Target, a transcriptional regulator from Rhodospirillales: MTDTPNPIDIQVGARVKLRRQLLGLSQTDLADSLGLTFQQVQKYEKGTNRVSASKLYQLSQTLDVPVAFFFDGLGGEAAETAEVPALTADAVRLVAAFETIHDQAIRAQVVQITRAISAAQPAAVDERLVSAARQAAE

Starting antibody Fv, numbered sequentially along each chain: VH: EVKLQESGPSLVKPSQTLSLTCSVTGDSMRSLFWSWIRQFPGNRLEYMGFVISSGSTNYNPSLKSRISITRDTSKNQYYLDLNSVTTEDTAVYYCANPIGGYWGQGTTVTVSS VL: DIELTQSPATLSVTPGNSVSISCRASQSLELSLLYQGLFWYQQKSHESPRLLIKYASELESGIPSRFSGSGSGTDFTLSINSVETEDLAVYFCQQGLNKNLTFGGGTKLEIK

Folding the sequences together gives this model.
């Protein structure tokens, strides 16, 4: 038992959780498939308990993904240049609201509008810097 | 190697329940999604739903009021019950795990008086 | 649900020529940087569907290399280089991003 979670185990756990949620599986559903308790699955997903190679293979079968999916973003240059962004509070609220929309046409429009707004924004400029500059000019 | 085989009646009368069985061989793992998919005349494929080893299910919302998918892990079988069928339920019915690429050979069910 | 729109509905091709089939999703099918939740199937007359391409671009074992897949996000393509007479079939895209699996309407490939 390690005192500090390994960053790789955290990454693997996050990928397990992501795929489980996309498939609409509860932690209990996943645990039952693996012959484990849901608490053991929670520890895998948090990265506080290392997933053995045999369990990782079972996870890939249960979740219908290649084993490499769990390590995606760790390979070489991609892992070094990629940042795993934490969701801001606003992003969490946006996702929660979006999940209440069931009409497919409306969901598509929301995504399209968001992409259009993102593409129309000026070159990446820190909003706090713009706000501070505006205040100083007053 | 996973093999899937559908069985059940080929003719069902309107308003009756369509009941099919899928027998699974070649995999003792409880990890596979056990799905039913049907194909209408004109080739359109429709995902109907799945059951997993824990007994949890997911159904296509268009069928939710009429569909039941159950399993018997001791027999390596899972089942489809589709209630209150009409002629529009005439299709080839497959048991499948489409992400894994496993499909049964399909069974044609005709709904007719 | 995620809608998949295939085009064209029908293709006629002379053997030896190449074709492309388009599948457009109503929302992104990105699972990760490496994997798109989009799958391609071939179905010959009186047969069950046969998996060709996994995760948009990975050729399934035993599938001829003249088949390839590409695309990401919402736009995907199945390509058949140098079509053979045995490729007469209907081709479907299928999304496996979430639990409510959906299929494209199919593209019938006819050999002329």
């Amino acid at each position: 038992m390690t005192d500090t979670p390994n960053p790789i185990d955290i990454q693997v756990g996050a990928r397990v959780k992501l795929r489980r949620q996309l498939l609409g599986l509860s932690q209990t559903d996943l645990a039952d498939s693996l012959g484990l308790t849901f608490q053991q699955v929670q520890k895998y997903e948090k990265g506080t308990n290392r997933v053995s190679a045999s369990k990782l293979y079972q996870l890939s079968q249960t979740l219908d993904v290649p084993v490499a999916f769990f390590f995606d973003g760790l390979g070489g240059e991609a892992a070094e240049t990629a940042e795993v962004p934490a969701l801001t509070a606003d992003a969490v609220r946006l996702v929660a609201a979006f999940e209440t929309i069931h009409d497919q046409a409306i969901r598509a429009q929301v995504v399209q509008i968001t992409r259009a707004i993102s593409a129309a924004q000026p070159a990446a400029v820190d909003e706090r810097l713009v706000s501070a500059a505006r205040q100083a000019a007053e | 190697e996973v093999k899937l085989q559908e069985s059940g009646p080929s003719l069902v009368k309107p308003s009756q329940t369509l009941s099919l069985t899928c027998s699974v061989t070649g995999d003792s793992m409880r990890s596979l999604f056990w799905s039913w998919i049907r194909q209408f005349p004109g080739n359109r494929l429709e995902y109907m739903g799945f059951v997993i080893s824990s007994g949890s299910t997911n159904y296509n919302p268009s069928l939710k009021s009429r569909i039941s998918i159950t399993r018997d892990t001791s027999k390596n079988q899972y089942y489809l019950d589709l209630n209150s069928v009409t002629t529009e339920d005439t299709a080839v019915y497959y048991c499948a795990n489409p992400i894994g690429g496993y499909w049964g050979q399909g069974t044609t069910v005709t709904v007719s008086s | 649900d995620i809608e998949l729109t295939q085009s064209p509905a029908t293709l006629s091709v002379t053997p030896g020529n190449s074709v492309s089939i388009s599948c457009r999703a109503s929302q992104s099918l990105e699972l990760s940087l490496l994997y798109q939740g989009l799958f391609w199937y071939q179905q010959k007359s009186h047969e069950s569907p046969r998996l060709l391409i996994k995760y948009a671009s990975e050729l399934e074992s035993g599938i001829p290399s003249r088949f390839s897949g590409s695309g990401s996000g919402t736009d995907f393509t199945l390509s058949i280089n140098s079509v053979e007479t045995e490729d007469l079939a209907v081709y479907f895209c299928q999304q496996g991003l979430n639990k409510n699996l959906t299929f494209g309407g199919g593209t019938k490939l006819e050999i002329k």

All structures here are predicted, and every verdict on binding is computed from them rather than measured.

How does heavy-chain S31→D + I99→V compare with the starting design, the first baseline? It is a poorer predicted binder. In the baseline, heavy-chain S31 grazes target Q61 and heavy-chain I99 rests against target D64. The mutant cannot be placed reliably, so its contacts explain nothing, and neither the added charge nor the shorter side chain can be singled out.

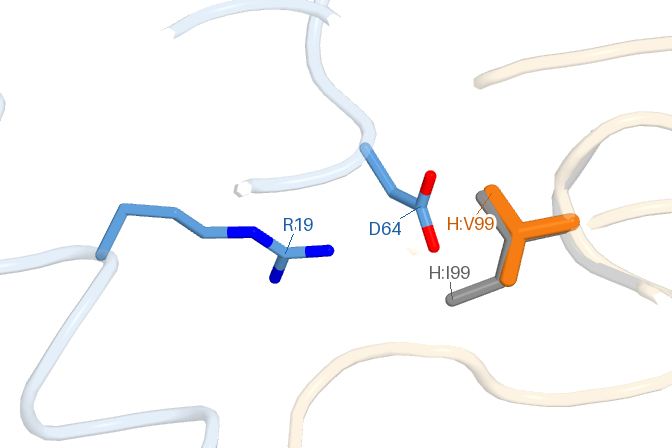
Heavy-chain I99→V is laid onto the earlier pose near target R19 and D64, with the old side chain gray, the new one orange and target residues blue. Here and below, any dashes link polar atoms that lie close in one sampled model; the text goes by what most predictions agree on, which may be fewer bonds.

What happens with heavy-chain S31→D + light-chain L31→P + light-chain G96→S? The mutant comes out behind in the prediction, again with no dependable placement. Baseline light-chain L31 and G96 make backbone hydrogen bonds to target R15 and R19, respectively. Adding proline or removing glycine could disturb those backbones, but the aspartate shared with the previous mutant is also a suspect.

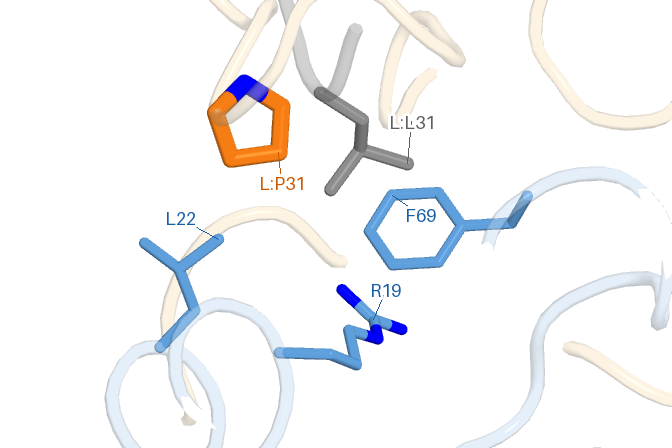
Light-chain L31→P is laid onto the earlier pose beside target R19, L22 and F69.

What does heavy-chain P98→R do in CDR-H3? It is predicted to be beneficial and becomes part of the baseline. Proline has no steady contact, whereas arginine forms a salt bridge with target D64, which probably outweighs having the like charge of target R19 nearby. Elsewhere, light-chain L31 trades target R19 for F69, and light-chain L34 loses its backbone hydrogen bond to target D72.

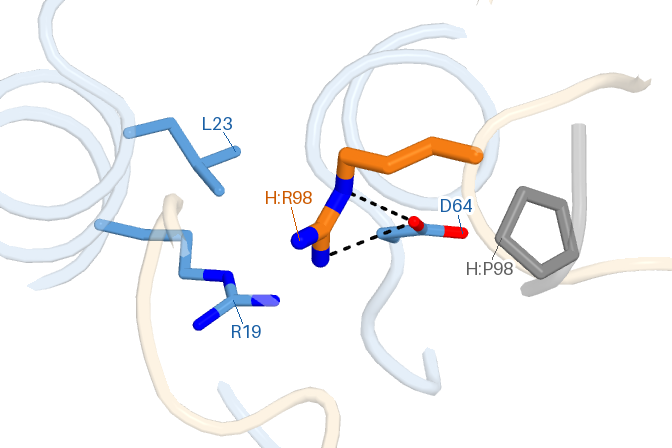
Heavy-chain P98→R is shown with target R19, L23 and D64.

How does light-chain L31→F + L97→P fare? The prediction puts it behind the baseline. Phenylalanine keeps the contact with target F69, and proline keeps the backbone hydrogen bond to target R19. However, the antibody shifts, and light-chain Y55 loses its hydrogen bond to the backbone of target D64. The cost may lie in that displacement, which either edit could cause.

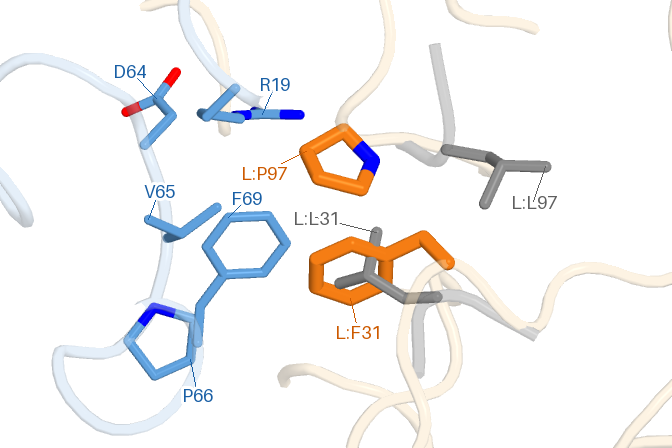
Light-chain L31→F + L97→P appears with target R19, D64, V65, P66 and F69.

What is the effect of light-chain Y35→L in CDR-L1? It is predicted to be neutral, so tyrosine stays. Tyrosine lies against target P66 and A68, and leucine against P66 and F69. This nonpolar patch seems to accept either an aromatic or an aliphatic partner.

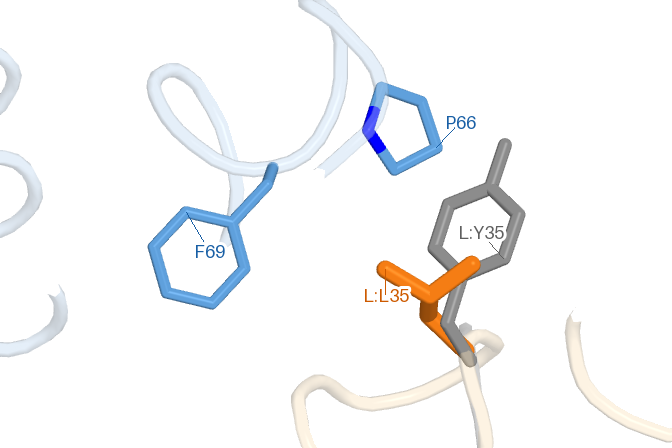
Light-chain Y35→L is shown beside target P66 and F69.

Where does heavy-chain S56→D + light-chain L33→D + light-chain Y55→Q land? It comes out about level in the prediction and is not kept. Heavy-chain D56 gives up serine's hydrogen bond to target D29 and sets a like charge beside it. Light-chain D33 retains a backbone hydrogen bond to target D72 but also faces a like charge. Light-chain Q55 still touches target P66, without tyrosine's hydrogen bonds to the D64 and V65 backbones.

As the antibody shifts, light-chain Y35 leaves target A68, while heavy-chain L32 reaches target L25 and S33 and light-chain L31 reaches target L22. These gains may offset the losses.

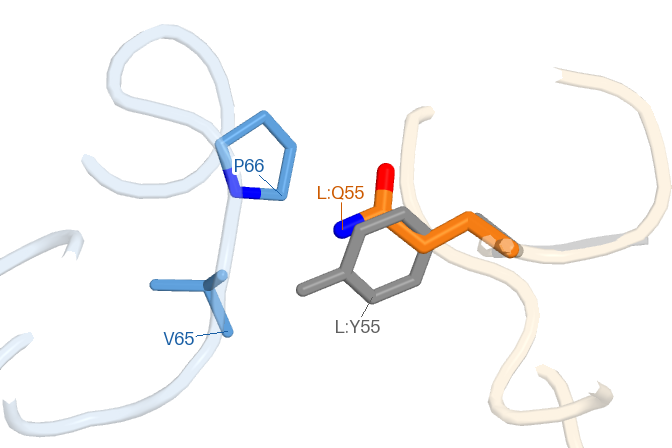
Light-chain Y55→Q is drawn with target V65 and P66.

What about heavy-chain S56→H in CDR-H2? Predicted binding is essentially unchanged, and serine remains. In a shifted pose, histidine keeps the hydrogen bond to target D29, adds one to the G24 backbone and leans on L25. The contacts do not explain why these additions bring no gain.

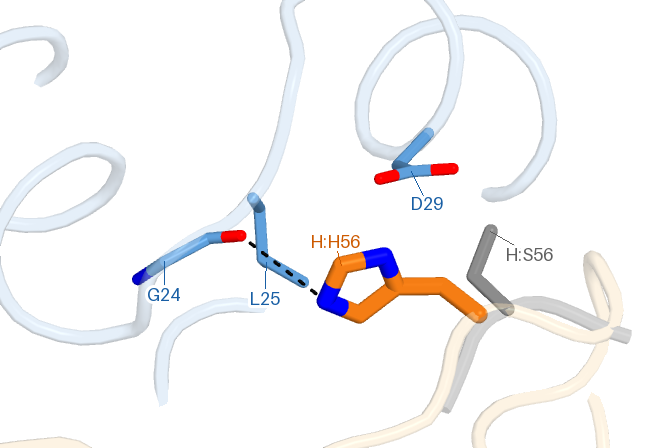
Heavy-chain S56→H is shown among target G24, L25 and D29.

How does the prediction respond to light-chain Q27→I? The edit is predicted to be neutral and is dropped. Glutamine only brushes target R107, and isoleucine has no lasting contact, so this CDR-L1 position probably contributes little to the interface.

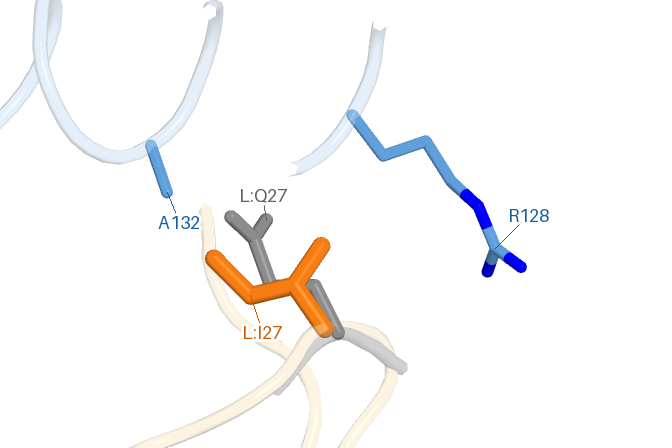
Light-chain Q27→I is drawn with target R128 and A132.

What follows from heavy-chain R30→K + light-chain L34→R? The mutant is a better predicted binder, and both edits carry forward. Neither residue at heavy-chain 30 engages the target steadily. Light-chain L34 hardly reaches target D72, whereas arginine settles against it and restores the backbone hydrogen bond. A positive charge plausibly suits this acidic spot, although no salt bridge appears and neither edit is tested alone.

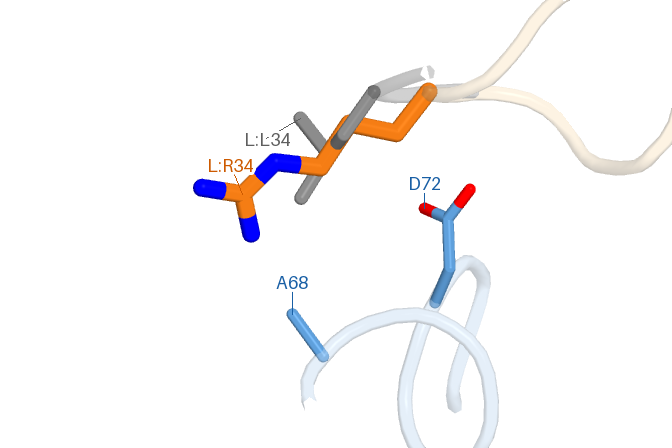
Light-chain L34→R is shown with target A68 and D72.

How does light-chain L33→P compare with this baseline? It comes out ahead in the prediction and is retained. Leucine's backbone hydrogen bond to target D72 disappears, as fits proline's lack of an amide hydrogen, and the ring rests against D72 instead. Light-chain L31 also regains contact with target R19. Proline may hold CDR-L1 in a shape that is worth more than the lost bond.

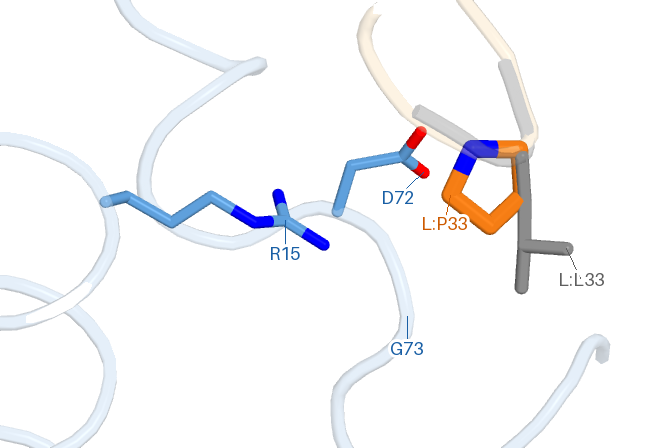
Light-chain L33→P appears with target R15, D72 and G73.

What comes of heavy-chain L32→K + F33→I + I99→S? Together the edits are predicted to be beneficial, and all join the baseline. Their own contacts are faint. Heavy-chain K32 grazes target Q61, where leucine had no steady partner. Heavy-chain I33 only skims target L23 and T62, where phenylalanine pressed against L23 and L25, and heavy-chain S99 meets target D64 more lightly than isoleucine did.

The gains appear in CDR-H2, where heavy-chain F50 reaches target L25, and heavy-chain S53 and the S54 backbone hydrogen-bond to target D32. Light-chain L31 loses target R19 again. Smaller side chains may let CDR-H2 settle closer, but no single edit can be credited.

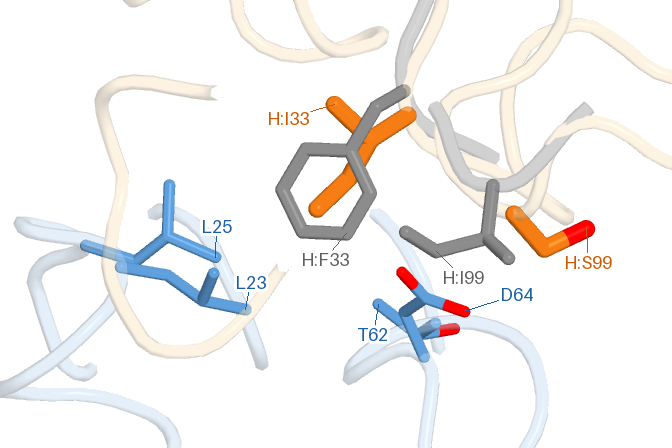
Heavy-chain F33→I + I99→S is shown with target L23, L25, T62 and D64.

How does heavy-chain M29→I + S31→F fare in CDR-H1? The prediction places it roughly even with the baseline, which stands. Heavy-chain 29 has no steady contact in either form. Heavy-chain S31 skims target Q61 and T62, whereas F31 hydrogen-bonds to T62 through its backbone. The antibody shifts and heavy-chain S53 gains a hydrogen bond to target S33, so the contacts leave the lack of improvement unexplained.

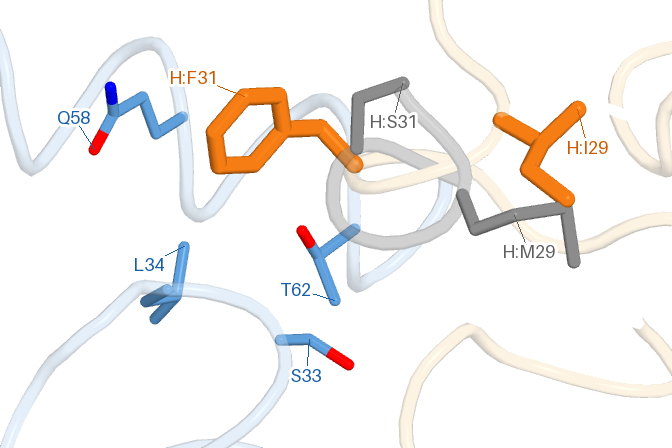
Heavy-chain M29→I + S31→F is drawn with target S33, L34, Q58 and T62.

What does heavy-chain G101→T do? It is predicted to be neutral, and glycine stays. Neither residue makes steady contact from this part of CDR-H3, which presumably has room for a small side chain but offers it no partner.

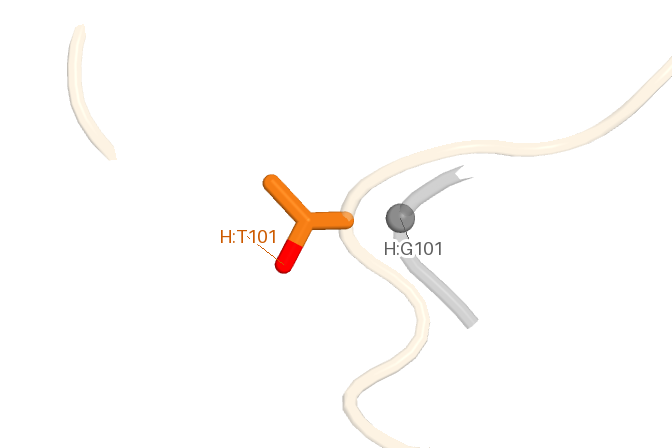
Heavy-chain G101→T is shown with no target residue close enough to draw.

And heavy-chain S31→F by itself? This mutant is neither a better nor a poorer predicted binder to any clear degree, and it is set aside. In place of serine's faint contacts, phenylalanine lies against target L34, Q58 and Q61, and its backbone hydrogen-bonds to T62. With the accompanying shift, heavy-chain K32 and S56 gain packing against target Q61 and D29, respectively. However, heavy-chain S53 and S54 lose hydrogen bonds to target D32, and S54 also loses its bond to D29. The gains and losses appear to cancel.

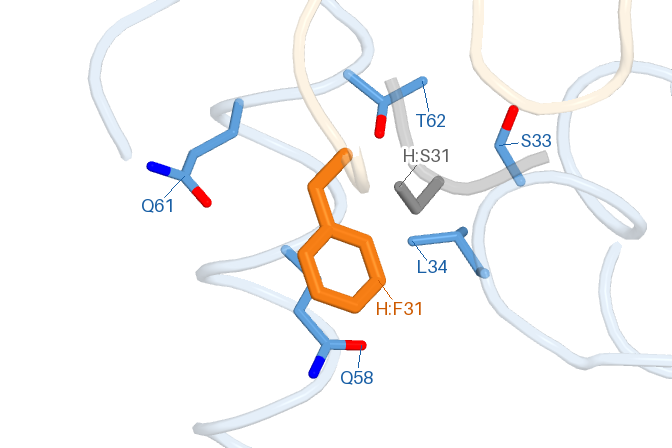
Heavy-chain S31→F appears with target S33, L34, Q58, Q61 and T62.

What is the effect of light-chain N98→T in CDR-L3? Predicted binding stays about the same, so asparagine remains. It brushes target L22 and L23, and threonine brushes only L22. Exchanging small polar residues at such a marginal contact probably matters little.

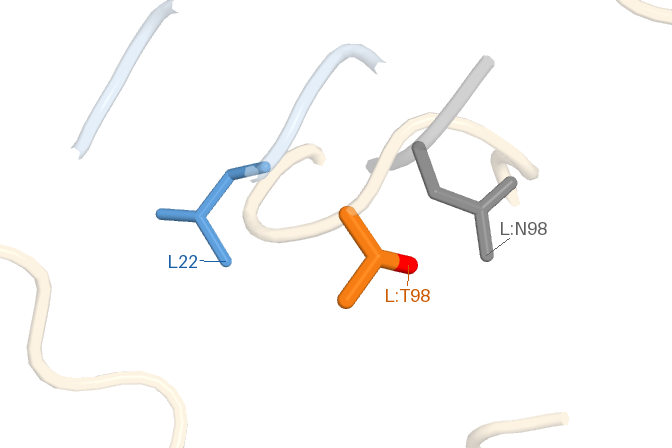
Light-chain N98→T is shown beside target L22.

How does light-chain Y55→L + G96→F turn out? It is predicted to be deleterious and is discarded. Leucine keeps tyrosine's contact with target P66 but not V65. Phenylalanine lies against target D64 and lacks glycine's backbone hydrogen bond to target R19. Heavy-chain I52 also loses target D29, and light-chain L31 loses target F69. Since light-chain Y55→Q was tolerated in an earlier combination, replacing glycine may be the larger problem, though neither edit is isolated.

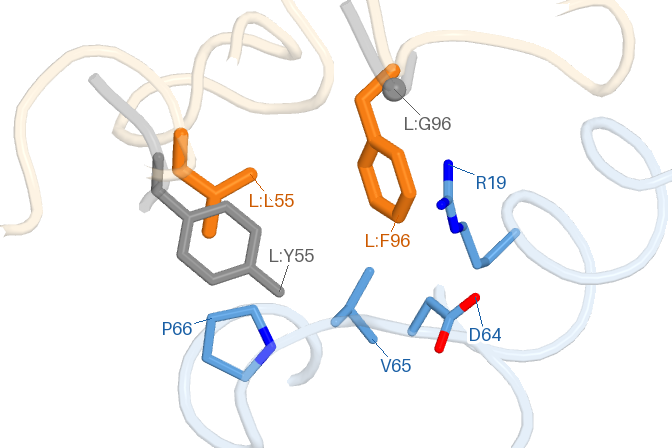
Light-chain Y55→L + G96→F is drawn with target R19, D64, V65 and P66.

The best design carries heavy-chain R30→K + L32→K + F33→I + P98→R + I99→S and light-chain L33→P + L34→R. It is a far better predicted binder than the starting design, with a confidently modelled interface.

Its sequence is: VH: EVKLQESGPSLVKPSQTLSLTCSVTGDSMKSKIWSWIRQFPGNRLEYMGFVISSGSTNYNPSLKSRISITRDTSKNQYYLDLNSVTTEDTAVYYCANRSGGYWGQGTTVTVSS VL: DIELTQSPATLSVTPGNSVSISCRASQSLELSPRYQGLFWYQQKSHESPRLLIKYASELESGIPSRFSGSGSGTDFTLSINSVETEDLAVYFCQQGLNKNLTFGGGTKLEIK

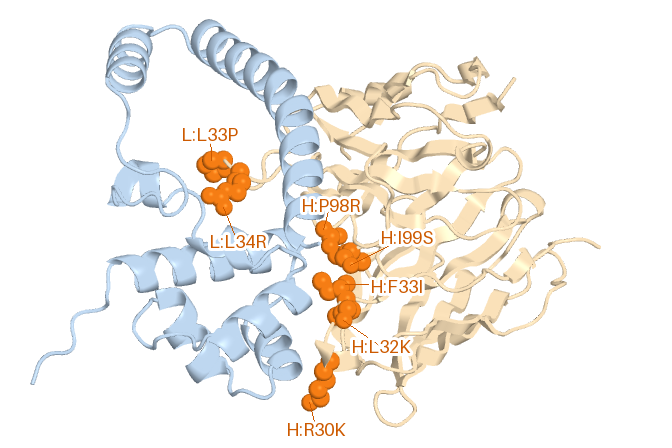
The final complex shows the target in pale blue, the antibody in pale orange and the side chains that differ from the start as orange spheres.

For this target, the predictions favor arginine at heavy-chain 98 to pair with target D64. They favor small hydrogen-bonding side chains at heavy-chain 53, 54 and 56 facing target D29 and D32, although histidine also serves at 56. Beside these, hydrophobic heavy-chain F50 and I52 cover target L25, and smaller residues at heavy-chain 33 and 99 are favored together with heavy-chain K32.

The favored light-chain arrangement sets S32, a rigid P33 and R34 around target D72. Light-chain L31, Y35 and Y55 cover the nonpolar surface of target V65, P66, A68 and F69, with leucine an acceptable alternative at 35. The backbones of light-chain G96, L97 and K99 hold target R19 and L22.

The predictions argue for caution with aspartate at heavy-chain 31 and with replacing light-chain L31 or G96. Every mutant containing one of these edits comes out behind, though each also carries other edits. Extra contacts that come with a shift of the antibody, and swaps at the fringe of the interface, bring no clear predicted gain.